Designing a minibinder for a Flavobacterium DUF4296 protein

A helical phenylalanine, flanked by lysines on the neighbouring turns, marks the binding site on our target, a DUF4296 domain-containing protein from Flavobacterium. The binder is a 69-residue miniprotein. All structures and binding effects here are computed predictions, and none has been measured.

Target sequence: MKKLVIVLLLGTWLYGCQSSSVPEPENLIDEEDMVEIYYDMQVYQAIDNSMPGKLAEENIVLPESVFKKHQVTKKQFEDSDYYYAQNIKKYKKIFEEVKAKLEEQKESLKEVPQKPLPKPKS

Starting binder: SIEAIINVLEEAIVFTDKFIDYIEEVYRRIEESGSISPEELAKLISELLDIFRDFFPKFFKKFREEDSQ

That phenylalanine is the target's Phe95, surrounded at the start by binder residues Thr16, Phe19, Ile20, Ile23 and Phe52. The binder's first helix runs past target Lys89, Lys92, Lys99 and Lys106. Its second helix lies against target Tyr82, Ala85 and Tyr91, and the loop that follows gathers Phe56, Phe59 and Phe60 around target Met41. Each mutant is made from the running best, initially the starting binder, and compared with it. All changes are in the binder.

Mutant 1. Phe56→Asn with Phe59→Leu is predicted to bind worse, and is dropped. Phe56 rests against target Met41, Gln42 and Gln45, whereas asparagine only grazes that surface. Leu59 keeps Met41 but loses the ring's reach to target Leu62, Pro63, Val66 and Phe67. Binder Thr16 also loses its hydrogen bond to target Gln42. Reduced hydrophobic burial is the likely cost, though this pair cannot apportion it.

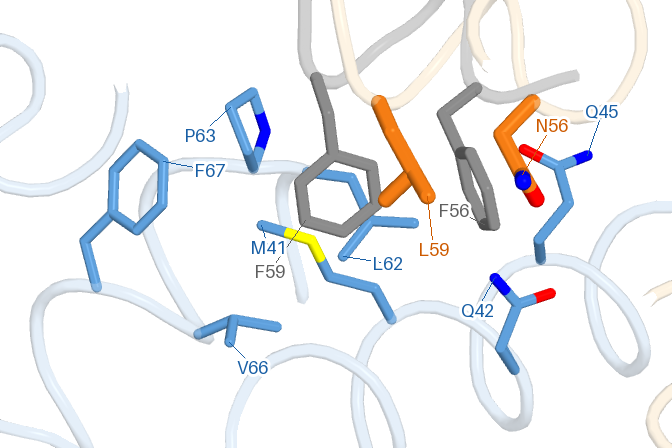
Phe59→Leu and Phe56→Asn near target Met41, Gln42, Leu62 and Phe67, with old side chains gray, new ones orange and target residues blue. Here and below, any dashes link polar atoms that lie close in one sampled model; the text counts only contacts that most of the models share.

Mutant 2. Ile5→Ser with Tyr27→Glu is superior by the score and becomes the running best. Tyr27 lies against target Ile88 and Lys89. Glutamate keeps the Ile88 contact and forms salt bridges to target Lys89 and Lys92, while binder Glu31 also pairs with Lys89. Ser5 largely lets go of target Leu109, although binder Ile2 picks up target Val112 and Gln114. Charge complementarity is the most plausible gain, but neither change is tested alone.

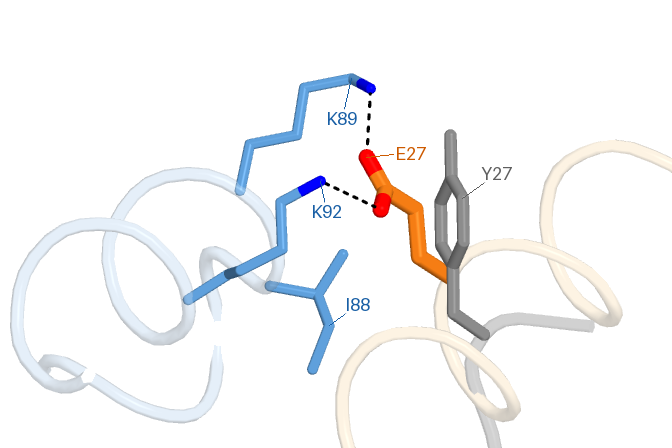
Tyr27→Glu beside target Ile88, Lys89 and Lys92.

Mutant 3. With Leu9→Ser and Ala12→Met, we expect a weaker binder, so neither is kept. Leu9 contacts target Gln105 and Lys106, and serine retains only the lysine. Met12 adds target Val43 and Ala46 to alanine's partners, Gln42 and Leu102, but binder Val8 and Glu11 lose contacts nearby. The methionine may wedge the helices apart, or the serine may leave too much surface uncovered.

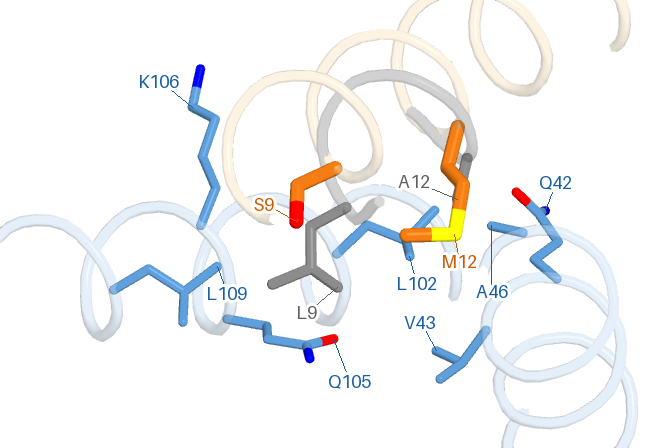
Ala12→Met and Leu9→Ser among target Gln42, Val43, Ala46, Leu102, Gln105 and Lys106.

Mutant 4. Leu41→Ile and Asp54→Lys leave predicted binding about the same, and the running best stands. Position 41 trades a glancing contact with target Ser19 for a firmer one with Gln18. Position 54 has no persistent partner with either charge, which probably explains why the reversal is tolerated.

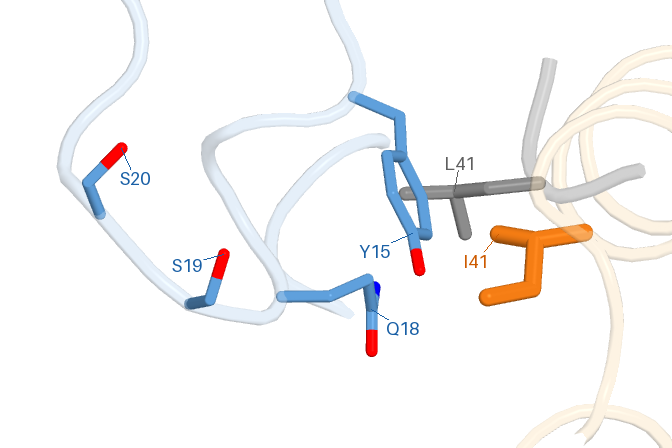
Leu41→Ile near target Tyr15, Gln18, Ser19 and Ser20.

Mutant 5. Ile30→Phe plus Lys58→Pro is inferior by the score and is set aside. Ile30 touches target Ile88, while the larger ring finds no stable contact. In the loop, proline stays against target Leu62 but cannot replace the lysine's salt bridge to target Asp48, and it restricts the backbone too. Either position could account for the decline.

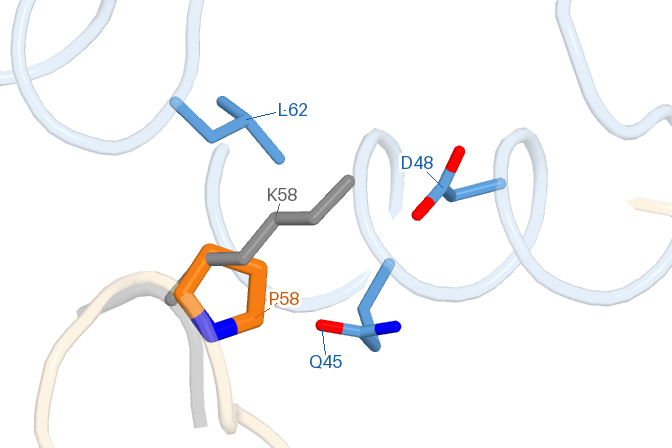
Lys58→Pro with target Gln45, Asp48 and Leu62.

Mutant 6. The pair Thr16→Glu and Leu41→Asn is predicted to bind worse and is discarded. Like threonine, Glu16 hydrogen-bonds to target Gln42 and contacts Val98 and Lys99. Asn41 gives up only a faint touch on target Ser19, and binder Ile2 leaves target Gln114. These contacts explain little, though placing a carboxylate in a sheltered part of the interface may carry a desolvation cost.

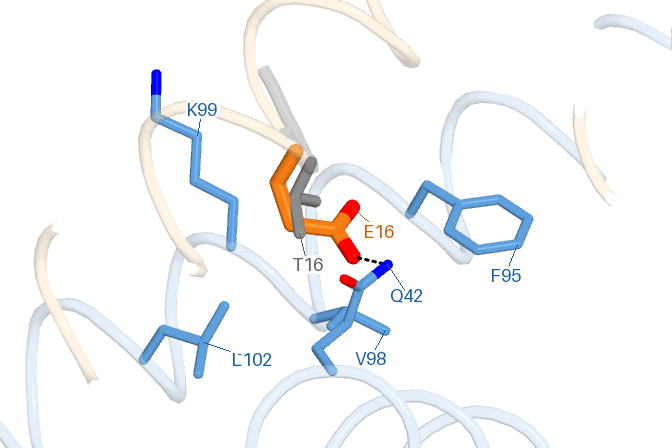
Thr16→Glu amid target Gln42, Phe95, Val98, Lys99 and Leu102.

Mutant 7. Ile13→Leu together with Ile23→Phe is expected to be a far weaker binder, and goes no further. Leu13 keeps the same target partners: Lys99, Leu102, Glu103 and Lys106. Phe23 holds target Tyr91, Lys92 and Phe95 but loses Ile88. Nearby, binder Phe19 comes off Tyr91, and binder Glu27 loses its bridge to target Lys89. This suggests that the ring is too bulky at 23, although altered branching at 13 could contribute.

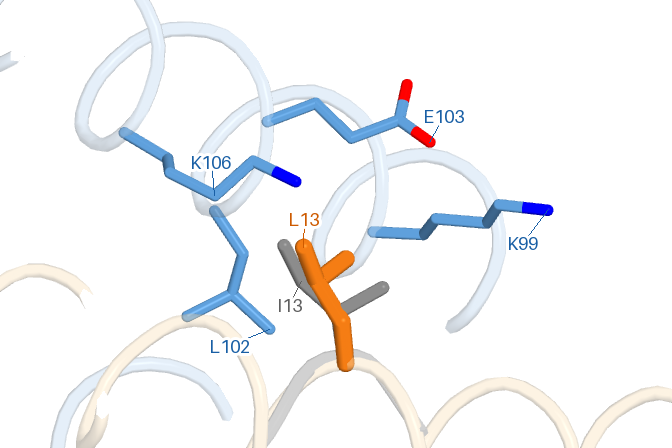
Ile13→Leu against target Lys99, Leu102, Glu103 and Lys106.

Mutant 8. Phe15→Met and Phe55→Gln give a design predicted to bind better, and both are carried forward in the new running best. Phe15 sits against target Gln42 and Phe55 against target Gln45. Afterwards, Met15 takes over Gln45, while Gln55 only brushes the two glutamines. The contacts offer no clear reason for the gain. Perhaps this polar patch accommodates flexible side chains more easily than rigid rings.

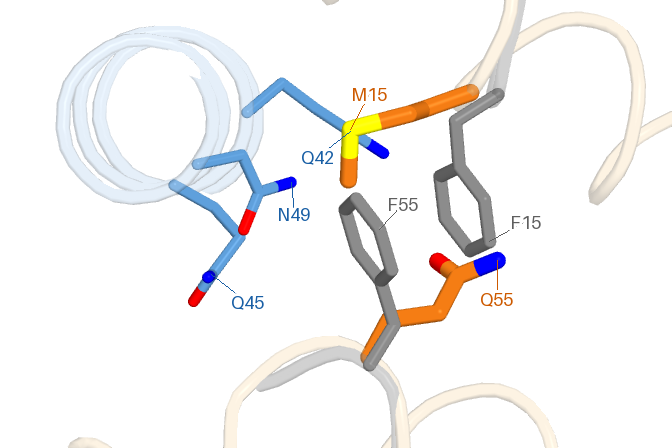
Phe15→Met and Phe55→Gln near target Gln42, Gln45 and Asn49.

Mutant 9. Asn7→Glu with Ile20→Leu is about level by the score, so the running best stays. Neither residue at 7 engages the target steadily. Leu20 preserves isoleucine's contacts with target Phe95, Glu96 and Lys99 and also reaches Lys92, with no evident benefit.

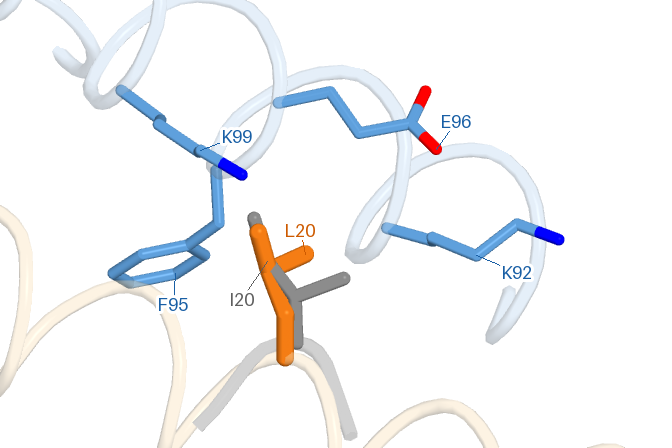
Ile20→Leu beside target Lys92, Phe95, Glu96 and Lys99.

Mutant 10. Combining Asp17→Asn with Phe56→Asn makes little difference to predicted binding, and neither is adopted. The salt bridge from 17 to target Lys99 becomes a hydrogen bond. Asn56 loses target Gln45 but here stays against Met41 and hydrogen-bonds to Gln42, which may compensate for the ring. That points toward Phe59→Leu as the trouble in mutant 1, though the backgrounds differ and the two loop changes may have compounded each other.

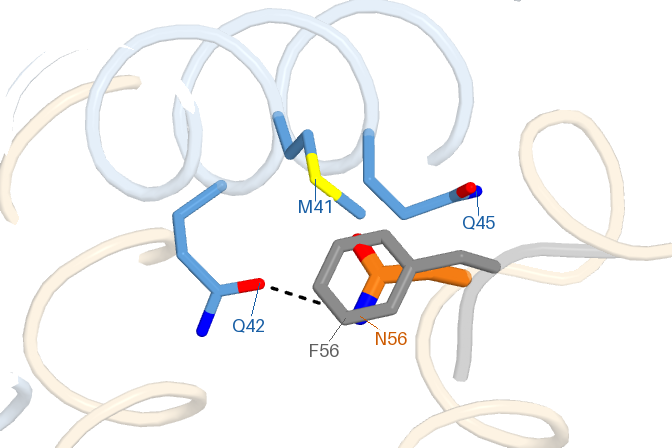
Phe56→Asn with target Met41, Gln42 and Gln45.

Mutant 11. Asp17→Asn, now paired with Ile20→Leu, is expected to bind about as well as the running best, which remains in place. Asn17 again hydrogen-bonds to target Lys99, and Leu20 covers target Phe95, Glu96 and Lys99 as isoleucine does. A neutral partner seems sufficient for this lysine.

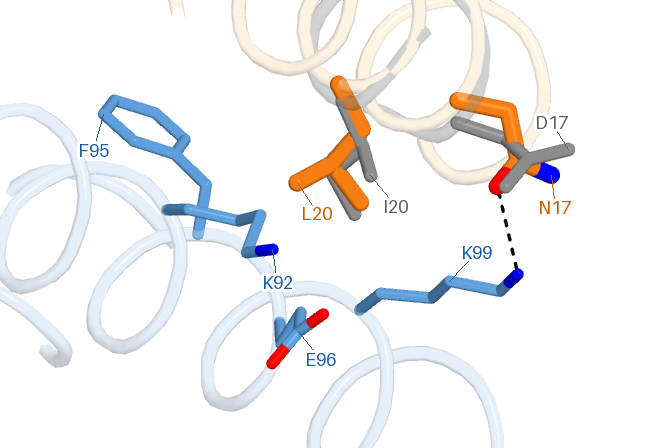
Ile20→Leu and Asp17→Asn along target Lys92, Phe95, Glu96 and Lys99.

Mutant 12. Ile20→Leu with Arg53→Lys is comparable by the score and is not retained. Leucine adds target Lys92 to the existing contacts at 20. Arg53 only skims target Glu78, and lysine has no lasting contact, so there is probably little to lose there.

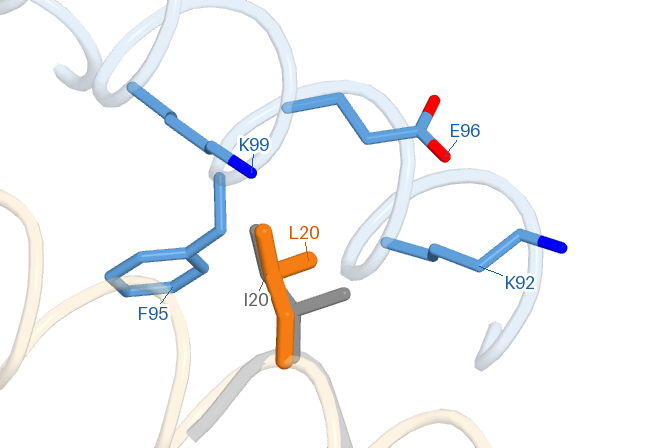
Ile20→Leu facing target Lys92, Phe95, Glu96 and Lys99.

Mutant 13. For Val8→Ala with Phe56→Asp, the prediction is worse binding, and the pair is dropped. Valine sits against target Ala46 and Ile47, which alanine scarcely reaches. Asp56 loses the ring's hold on target Met41, Gln42 and Gln45, and its loop neighbours loosen: binder Lys58 and Phe59 leave target Leu62, and Phe59 also leaves Met41. Since asparagine is tolerated at 56 in mutant 10, the charge may be the problem, but the smaller residue at 8 could matter too.

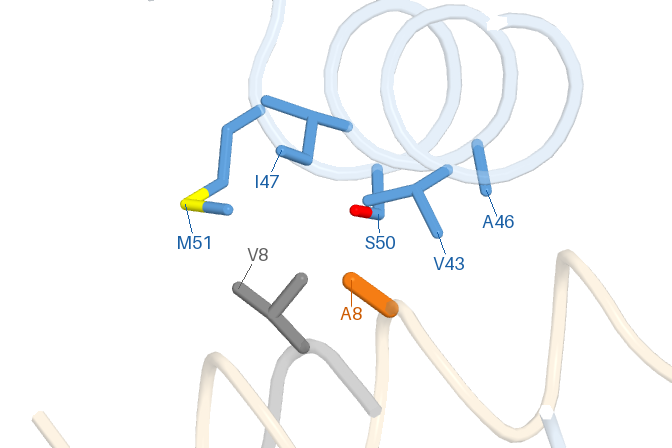
Val8→Ala near target Val43, Ala46, Ile47, Ser50 and Met51.

Mutant 14. Asp17→Leu and Phe59→Met yield a binder of similar expected strength, leaving the running best unchanged. Leu17 lies against target Lys99 without a salt bridge, further evidence that this ion pair is dispensable. Met59 loses target Phe67 but keeps Met41, Leu62, Pro63 and Val66. Its long, unbranched chain appears to span this hydrophobic patch better than leucine does in mutant 1.

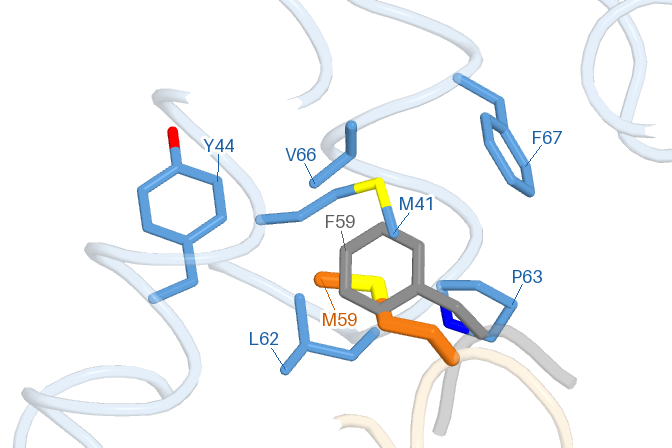
Phe59→Met among target Met41, Leu62, Pro63, Val66 and Phe67.

Mutant 15. Glu10→Asp plus Glu24→Asp is predicted to bind much the same and is not taken forward. The glutamates touch target Lys106 and Lys92 respectively, and the shorter acids form salt bridges with those lysines. Asp24 also avoids the close approach to the like-charged target Glu96. Such pairs may yield little because water competes for the charges.

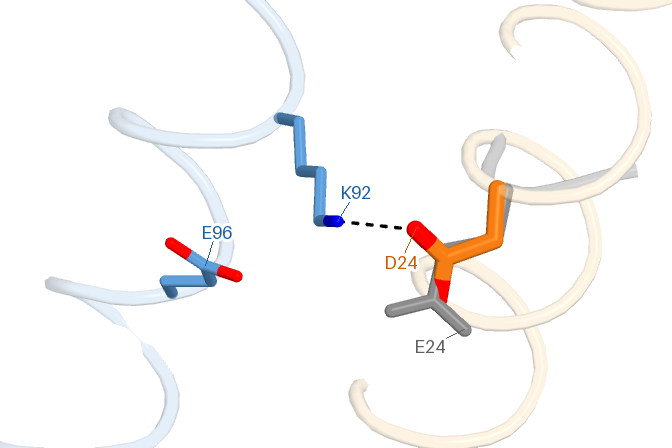
Glu24→Asp beside target Lys92 and Glu96.

Mutant 16. With Ile20→Val and Gln55→Ser, the score hardly moves, and the running best holds. Valine gives up target Lys99 while keeping Phe95 and Glu96. Serine, like glutamine, only just reaches target Gln45. Both positions seem to tolerate a smaller side chain.

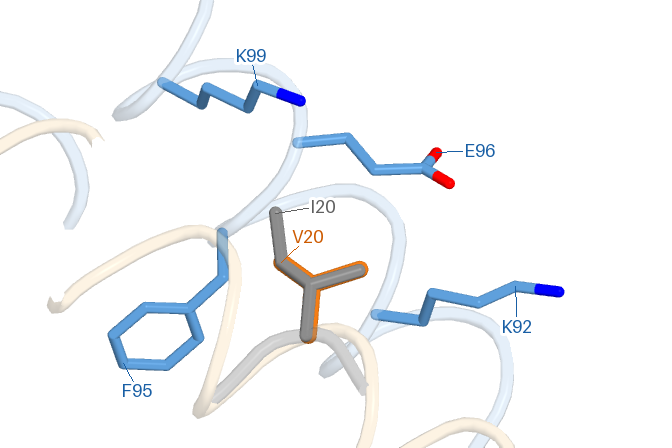
Ile20→Val with target Lys92, Phe95, Glu96 and Lys99.

Mutant 17. Glu27→Phe with Pro57→Ile is far inferior by the score and is discarded. Phe27 settles against target Ile88, but the bridges to target Lys89 and Lys92 disappear, as does binder Glu31's bridge to Lys89. Binder Glu24 pairs with Lys92, evidently without making up the loss. Position 57 only grazes target Gln45 either way. The lost charge is the likely cause, echoing mutant 2, though removing proline could also loosen the loop.

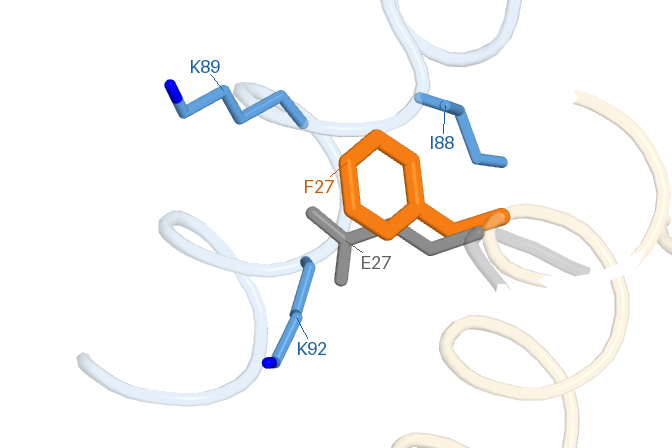
Glu27→Phe near target Ile88, Lys89 and Lys92.

Mutant 18. Glu27→Asp with Ser35→Pro is expected to be about as strong a binder and does not replace the running best. Aspartate keeps the bridge to target Lys89 and touches Ile88. It no longer bridges to target Lys92, which binder Glu24 takes up. Position 35 has no steady contact before or after. Charge at 27 appears to matter more than length.

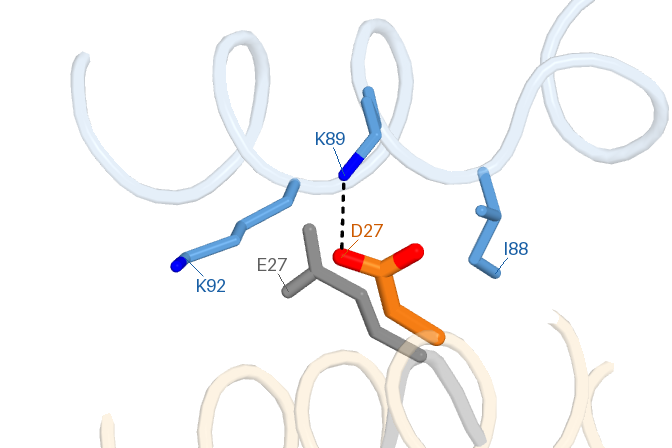
Glu27→Asp alongside target Ile88, Lys89 and Lys92.

The best design overall is mutant 8, carrying Ile5→Ser, Phe15→Met, Tyr27→Glu and Phe55→Gln. It is predicted to bind better than the starting binder, and its interface is modelled with confidence.

Final binder: SIEASINVLEEAIVMTDKFIDYIEEVERRIEESGSISPEELAKLISELLDIFRDQFPKFFKKFREEDSQ

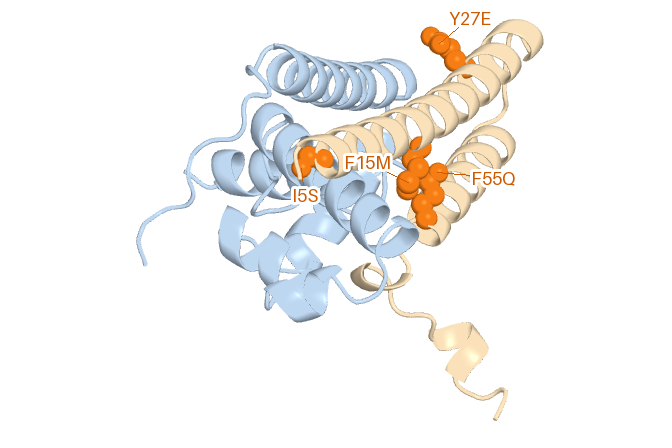
The final complex, with the target pale blue, the binder pale orange and the side chains that differ from the start as orange spheres.

The predictions favor a closely fitted hydrophobic core with acidic residues at one end. Binder Phe19, Ile20, Ile23 and Phe52 enclose target Phe95, and position 20 accepts isoleucine, leucine or valine. Val8, Leu9, Ala12, Ile13 and Thr16 extend the contact along the binder's first helix. Glutamate or aspartate is favored at 27, facing target Lys89 with support from binder Glu31. By contrast, position 17 needs no charge opposite target Lys99, and extra salt bridges from 10 and 24 bring no clear predicted gain.

In the binder's loop, the models favor phenylalanine or methionine at 59, with Phe60 alongside at target Met41 and Lys58 paired to target Asp48. Position 56 can be phenylalanine or, with Phe59 intact, asparagine. Near target Gln42 and Gln45, methionine at 15 combined with a neutral polar residue at 55 is preferred to two rings.

The things to avoid are less certain, since every change comes with a partner. The predictions disfavor designs that add bulk at binder positions 12, 23 or 30, put an acid at 16 or 56, trim the hydrophobic reach of 8, 9 or 59, or place proline at 58. The largest predicted losses come with the pairs that put phenylalanine at 23 or 27, both of which break the salt bridge from position 27 to target Lys89.